Nanobody variants against PTS sugar transporter subunit IIB

The nanobody covers a patch of PTS sugar transporter subunit IIB, from Bacillales, that is built around a beta strand, with helices and loops on either side. This surface mixes exposed backbone with polar, charged and nonpolar side chains. All structures and outcomes here are computed predictions, and none has been tested by experiment.

Target sequence: MKILLCCAAGMSTSLLVRKLQSLVSKEKKGYVIQAMDQDSAEVHLKNFDVVLIGPQIRYTLPRLKKIGESYEIPVEVINPTDYGRNNVEAILAFAEQLFSKKQEKLD

Starting binder sequence: EVQLVESGGGLVQAGGSLRLSCAASGFTFSDNFMGWYRQAPGKQRVVVASINQQGFPLYSNSVKGRFTISRDNAKNTVYLQMNSLKPEDTAVYYCAKYAGDIISSSDKFVDYWGQGTQVTVSS

Numbering runs sequentially along each chain and follows no antibody scheme. At the start, the binder's CDR2 and CDR3 loops meet the target strand from V32 to M36. CDR2 also reaches target Q21, H44 and F48, while CDR3 reaches target A9, R18 and D37. Each round is compared with the parent sequence, meaning the best design up to that point.

Round 1. Introducing I102L/S104Y into CDR3 leaves the predicted affinity about the same. Binder I102 rests against target A9, T13, A35 and M36, whereas leucine keeps only A9. Binder S104 hydrogen bonds to target D37, whereas tyrosine just grazes target S40 and H44. The loop also loses backbone hydrogen bonds to the target strand, though binder D101 gains a bond to target S14. The contacts do not explain why these losses cost so little. The parent sequence stays.

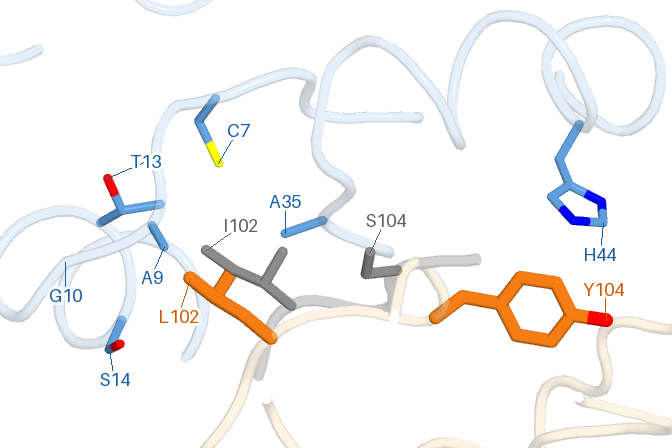
I102L/S104Y near target A9, T13, A35 and H44, with old side chains gray, new ones orange and target residues blue. Here and below, any dashes link polar atoms that lie close in one sampled model; the discussion ignores those that don't recur across predictions.

Round 2. Q53N/S104V is predicted to leave the binder holding the target more tightly. In CDR2, the shorter asparagine keeps the hydrogen bond to target Q21, and neighboring binder Q54 now bonds to and packs against Q21 too. In CDR3, valine replaces the serine's hydrogen bond to target D37 with simple packing, and the backbone of binder D101 gains a bond to target S14. A closer fit around Q21 may be the reason, but this round cannot separate the mutations. Both enter the parent sequence.

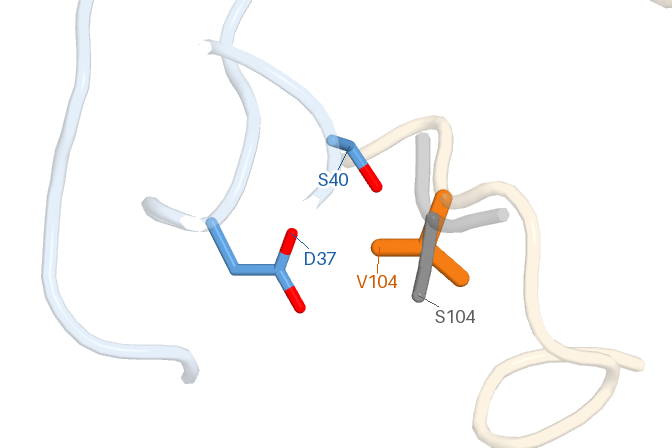
S104V beside target D37 and S40.

Round 3. For predicted binding, L58V is harmful. This CDR2 leucine lies against target M36, H44 and N47, and valine keeps M36 and H44 but no longer reaches N47. Being a carbon shorter, it probably fills this part of the surface less well. Leucine is retained.

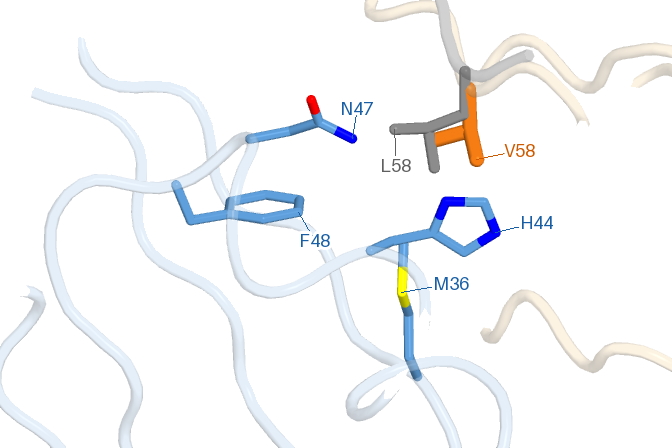
L58V among target M36, H44, N47 and F48.

Round 4. Were the binder to take on N53L/L58H, the expected result would be a large loss of binding. The variant cannot be placed reliably, so its contacts are unknown. Leucine cannot make the hydrogen bond from binder N53 to target Q21, and histidine would put a polar ring where binder L58 meets target M36 and H44. Either change could be responsible, and neither is kept.

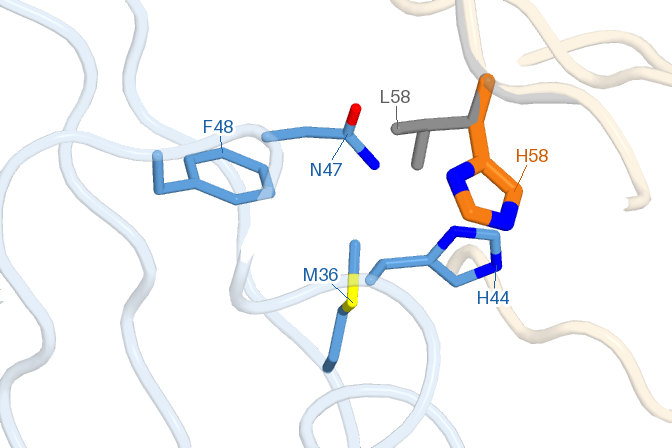
L58H, with the variant laid onto the parent's pose, near target M36, H44, N47 and F48.

Round 5. Introducing Q54S/I103Q sharply decreases the predicted affinity. In the parent sequence, binder Q54 bonds to target Q21 and to the backbone of target Y31 and I33. Binder I103, in CDR3, leans on target Q34 and pairs its backbone with target A35. No dependable arrangement emerges for the variant. Serine is probably too short to replace glutamine, although the added polarity at 103 may also matter. The pair is dropped.

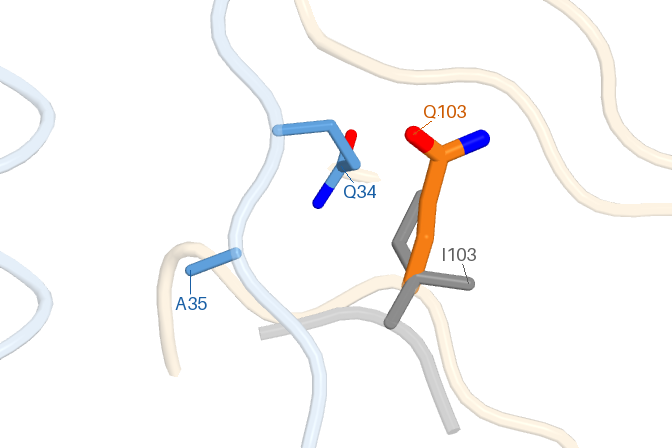
I103Q, with the variant superimposed on the parent's pose, beside target Q34 and A35.

Round 6. N53W is predicted to leave the binder holding the target far less tightly. Asparagine offers target Q21 a small hydrogen-bonding amide, and with tryptophan the binder's position becomes uncertain. Since both glutamine and asparagine make that bond, the bulky ring probably cannot fit in their place. The parent sequence keeps N53.

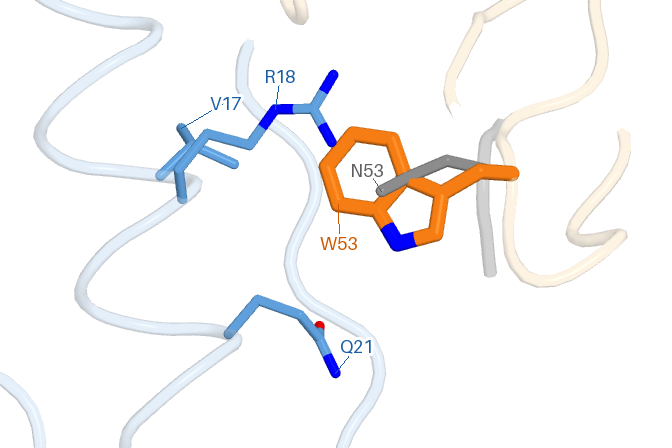
N53W near target V17, R18 and Q21.

Round 7. For modelled binding, N52I is very harmful. Binder N52, in CDR2, hydrogen bonds to target Q34 on the strand. The variant gives no trustworthy complex to inspect, but isoleucine has no polar group for that bond and may also crowd the strand. It is not carried forward.

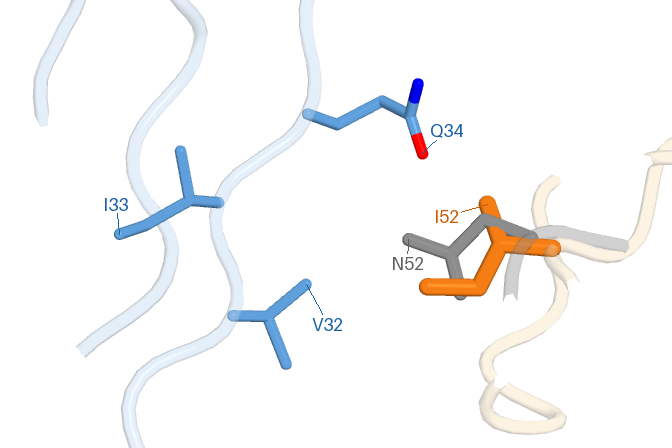
N52I beside target V32, I33 and Q34.

Round 8. Were the binder to take on F33L, the predicted result would be an improvement in binding. The CDR1 phenylalanine packs against target Q34, which leucine hardly reaches. The gains appear elsewhere: binder N52 adds a hydrogen bond to the backbone of target I33, binder L58 meets target F48, and binder I103 meets target M36. Removing the ring plausibly lets the neighboring loops settle closer. F33L joins the parent sequence.

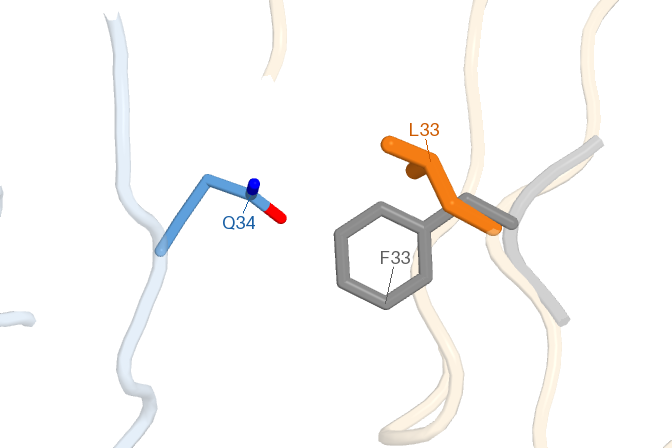
F33L next to target Q34.

Round 9. Introducing I102L/F109W into CDR3 leaves the computed affinity essentially unchanged. Leucine at 102 gives up target T13 but holds on to A9, A35 and M36. Tryptophan at 109 touches target A9 as phenylalanine does, and binder D101 gains a side-chain bond to target S14. This patch seems to accept nonpolar groups of different shapes. The parent sequence stands.

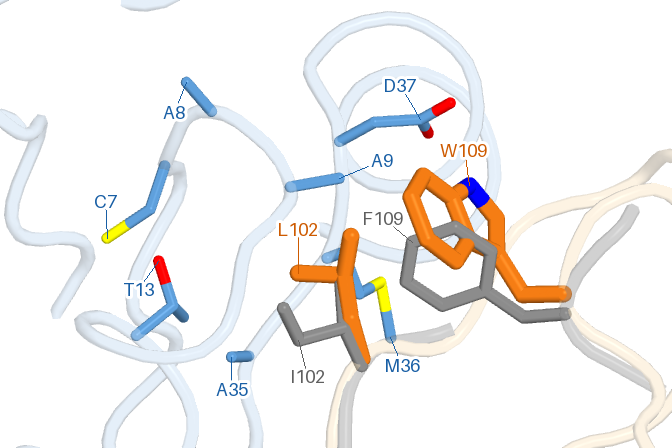
I102L/F109W near target A9, T13, A35 and M36.

Round 10. N52S/Q54F is expected to leave the binder much more weakly bound. In the parent sequence, these CDR2 amides together bond to target Q21 and Q34 and to the backbone of target Y31 and I33. The variant has no reliable placement. Serine has less reach and phenylalanine lacks a polar group, so the network probably fails, though the share of each mutation is unknown. Neither is adopted.

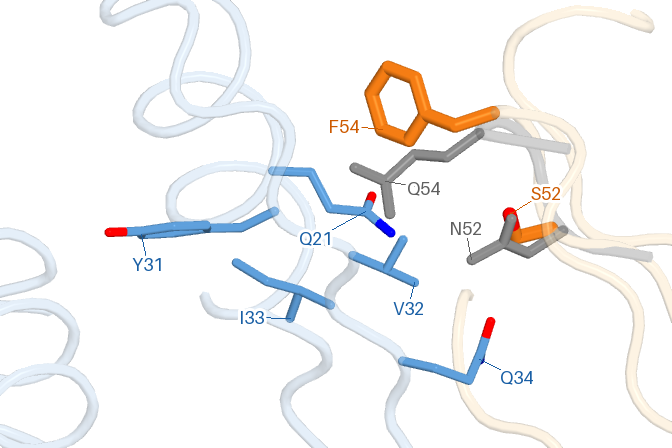
N52S/Q54F beside target Q21, Y31, I33 and Q34.

Round 11. For predicted binding, Y59P is inconsequential. Tyrosine and proline alike only brush target H44 from the end of CDR2, although neighboring binder L58 loses touch with target N47. A side chain so peripheral probably has little to contribute. Tyrosine stays.

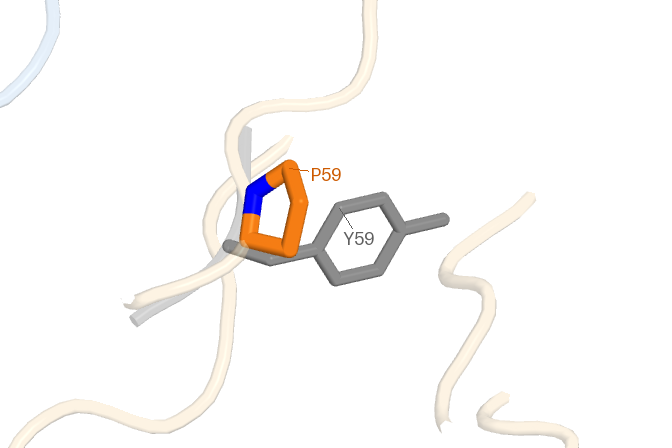
Y59P, with no target residue near enough to be drawn.

Round 12. Were the binder to take on D101N, the computed result would be little change in binding. This CDR3 aspartate forms a salt bridge with target R18 and lies against target S14, V17 and R18. Asparagine retains only the V17 contact and the backbone bond to target Q34, and binder D31 loses its backbone bond to target R18. New hydrogen bonds from binder S105 to target D37 may compensate. The charge appears dispensable, but the parent sequence keeps D101.

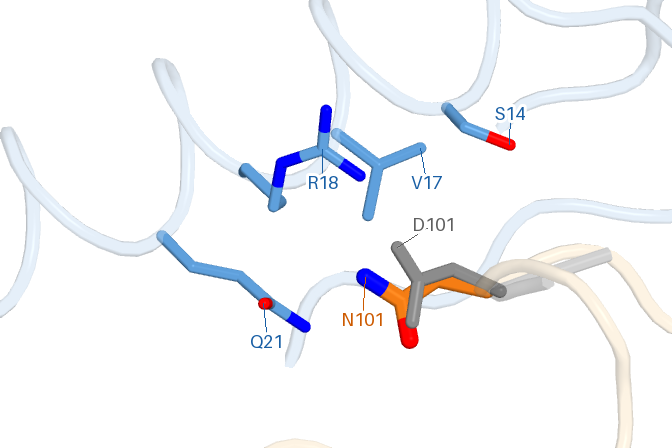
D101N near target S14, V17, R18 and Q21.

Round 13. Introducing F56V greatly decreases the predicted affinity. The CDR2 phenylalanine sits against target K2, V32 and F48, whose side chains offer a largely nonpolar surface. With valine, the binder finds no well-defined position. A small branched group probably cannot span what the ring covers, even though it is hydrophobic. F56 remains.

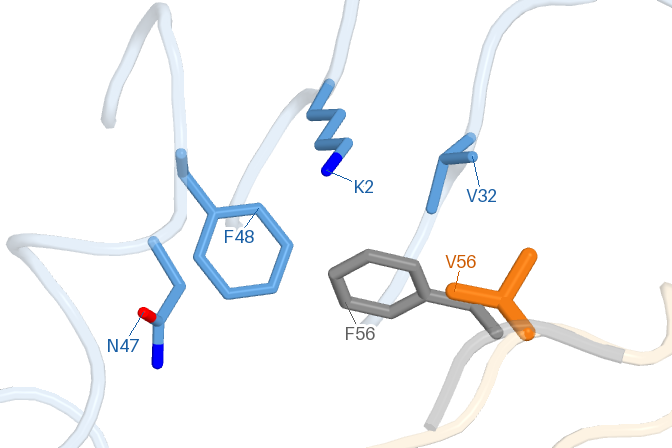
F56V among target K2, V32, N47 and F48.

Round 14. N52P is predicted to leave the binder far less tightly attached. Asparagine bonds to target Q34 and the backbone of target I33, while proline, which cannot donate a hydrogen bond, merely skims Q34. Binder N53 and Q54 also lose their bonds to target Q21, suggesting that the loop shifts. New contacts from binder F56 to target Q34 and N47 apparently do not make up for this. The mutation is set aside.

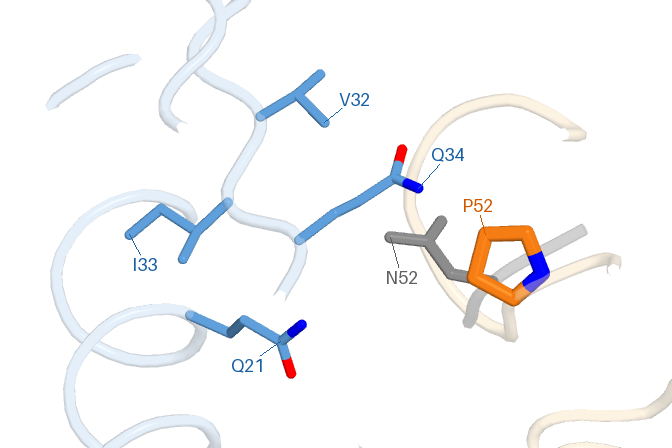
N52P near target Q21, V32, I33 and Q34.

Round 15. For computed binding, N52L/N53W is severely harmful. It removes the amides that bond to target I33, Q34 and Q21, and the resulting complex is too uncertain to read. N53W alone has a similar effect in round 6, so little can be concluded about leucine at 52. The parent sequence is unchanged.

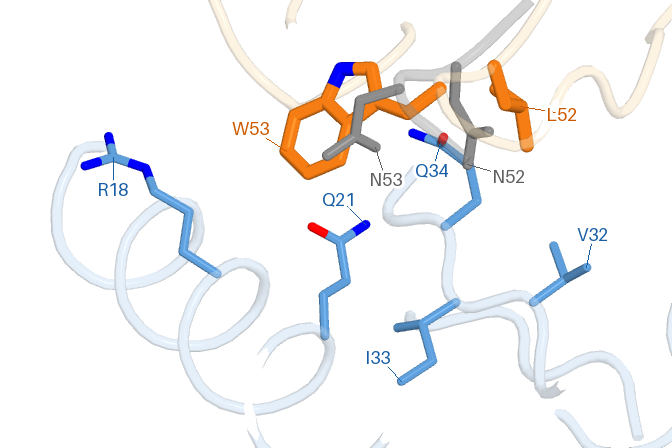
N52L/N53W beside target R18, Q21, I33 and Q34.

Round 16. Were the binder to take on Q54N, the predicted result would be a major loss of binding. Glutamine links target Q21 with the backbone of target Y31 and I33, but asparagine makes only faint contact with Q21. Binder N52 loses its bond to target I33, and binder N53 its bond to target Q21. The amide is still present, so its reach appears to matter. Glutamine is kept.

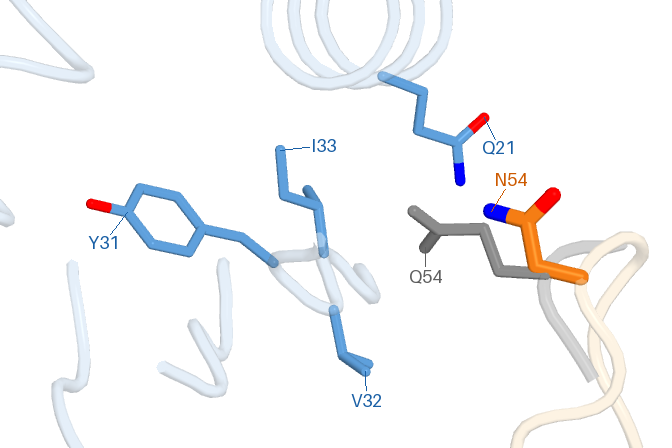
Q54N near target Q21, Y31, V32 and I33.

Round 17. Introducing Q54L steeply decreases the modelled affinity. Leucine still packs against target Q21 but makes none of glutamine's hydrogen bonds, and binder N52 and N53 again lose their bonds to target I33 and Q21. Taken with round 16, this suggests that the position needs both length and a polar tip. The parent sequence again stays.

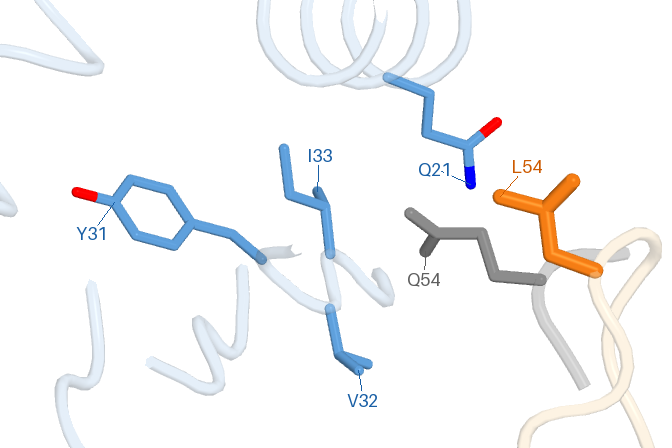
Q54L near target Q21, Y31, V32 and I33.

Round 18. V104S is predicted to leave the binder holding the target more tightly. Valine only rests against target D37, whereas serine, the starting residue, hydrogen bonds to target D37 and S40. Binder I103 gives up contacts with target M36 and D37, and binder D101 now bonds to target S14 through its side chain instead of its backbone. A small hydroxyl seems to suit this polar spot. That points to Q53N as the source of the gain in round 2, although the background now differs. V104S is carried forward.

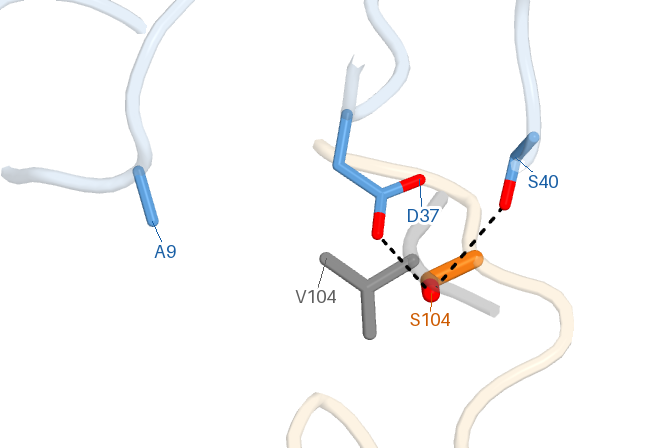
V104S beside target A9, D37 and S40.

The best design overall differs from the start by F33L/Q53N. Its predicted binding is far better, and its interface is modelled with confidence.

Final binder sequence: EVQLVESGGGLVQAGGSLRLSCAASGFTFSDNLMGWYRQAPGKQRVVVASINNQGFPLYSNSVKGRFTISRDNAKNTVYLQMNSLKPEDTAVYYCAKYAGDIISSSDKFVDYWGQGTQVTVSS

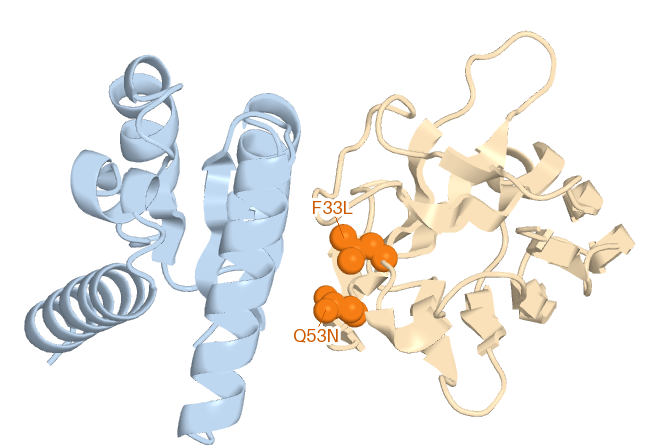
The whole final complex, with the target pale blue, the binder pale orange and the F33L/Q53N side chains as orange spheres.

The predictions favor, above all, a CDR2 that offers amides to the target strand and to target Q21. Binder N52 bonds to target I33 and Q34, binder N53 to target Q21, and binder Q54 spans from Q21 to the target backbone. Beside them, the favored side chains are an aromatic ring at binder 56, against target K2, V32 and F48, and leucine at binder 58, against target M36, H44, N47 and F48. At binder 33, leucine is preferred to the larger phenylalanine.

In CDR3, the predictions favor serine over valine at 104, facing target D37 and S40, and the best design pairs the backbone of binder I103 with target A35. Binder positions 101, 102 and 109, like 59 in CDR2, tolerate the replacements tried. The changes to avoid, by these predictions, are isoleucine or proline at 52, a bulky ring at 53, a shorter or nonpolar side chain at 54, and shrinking 56 or 58 to valine.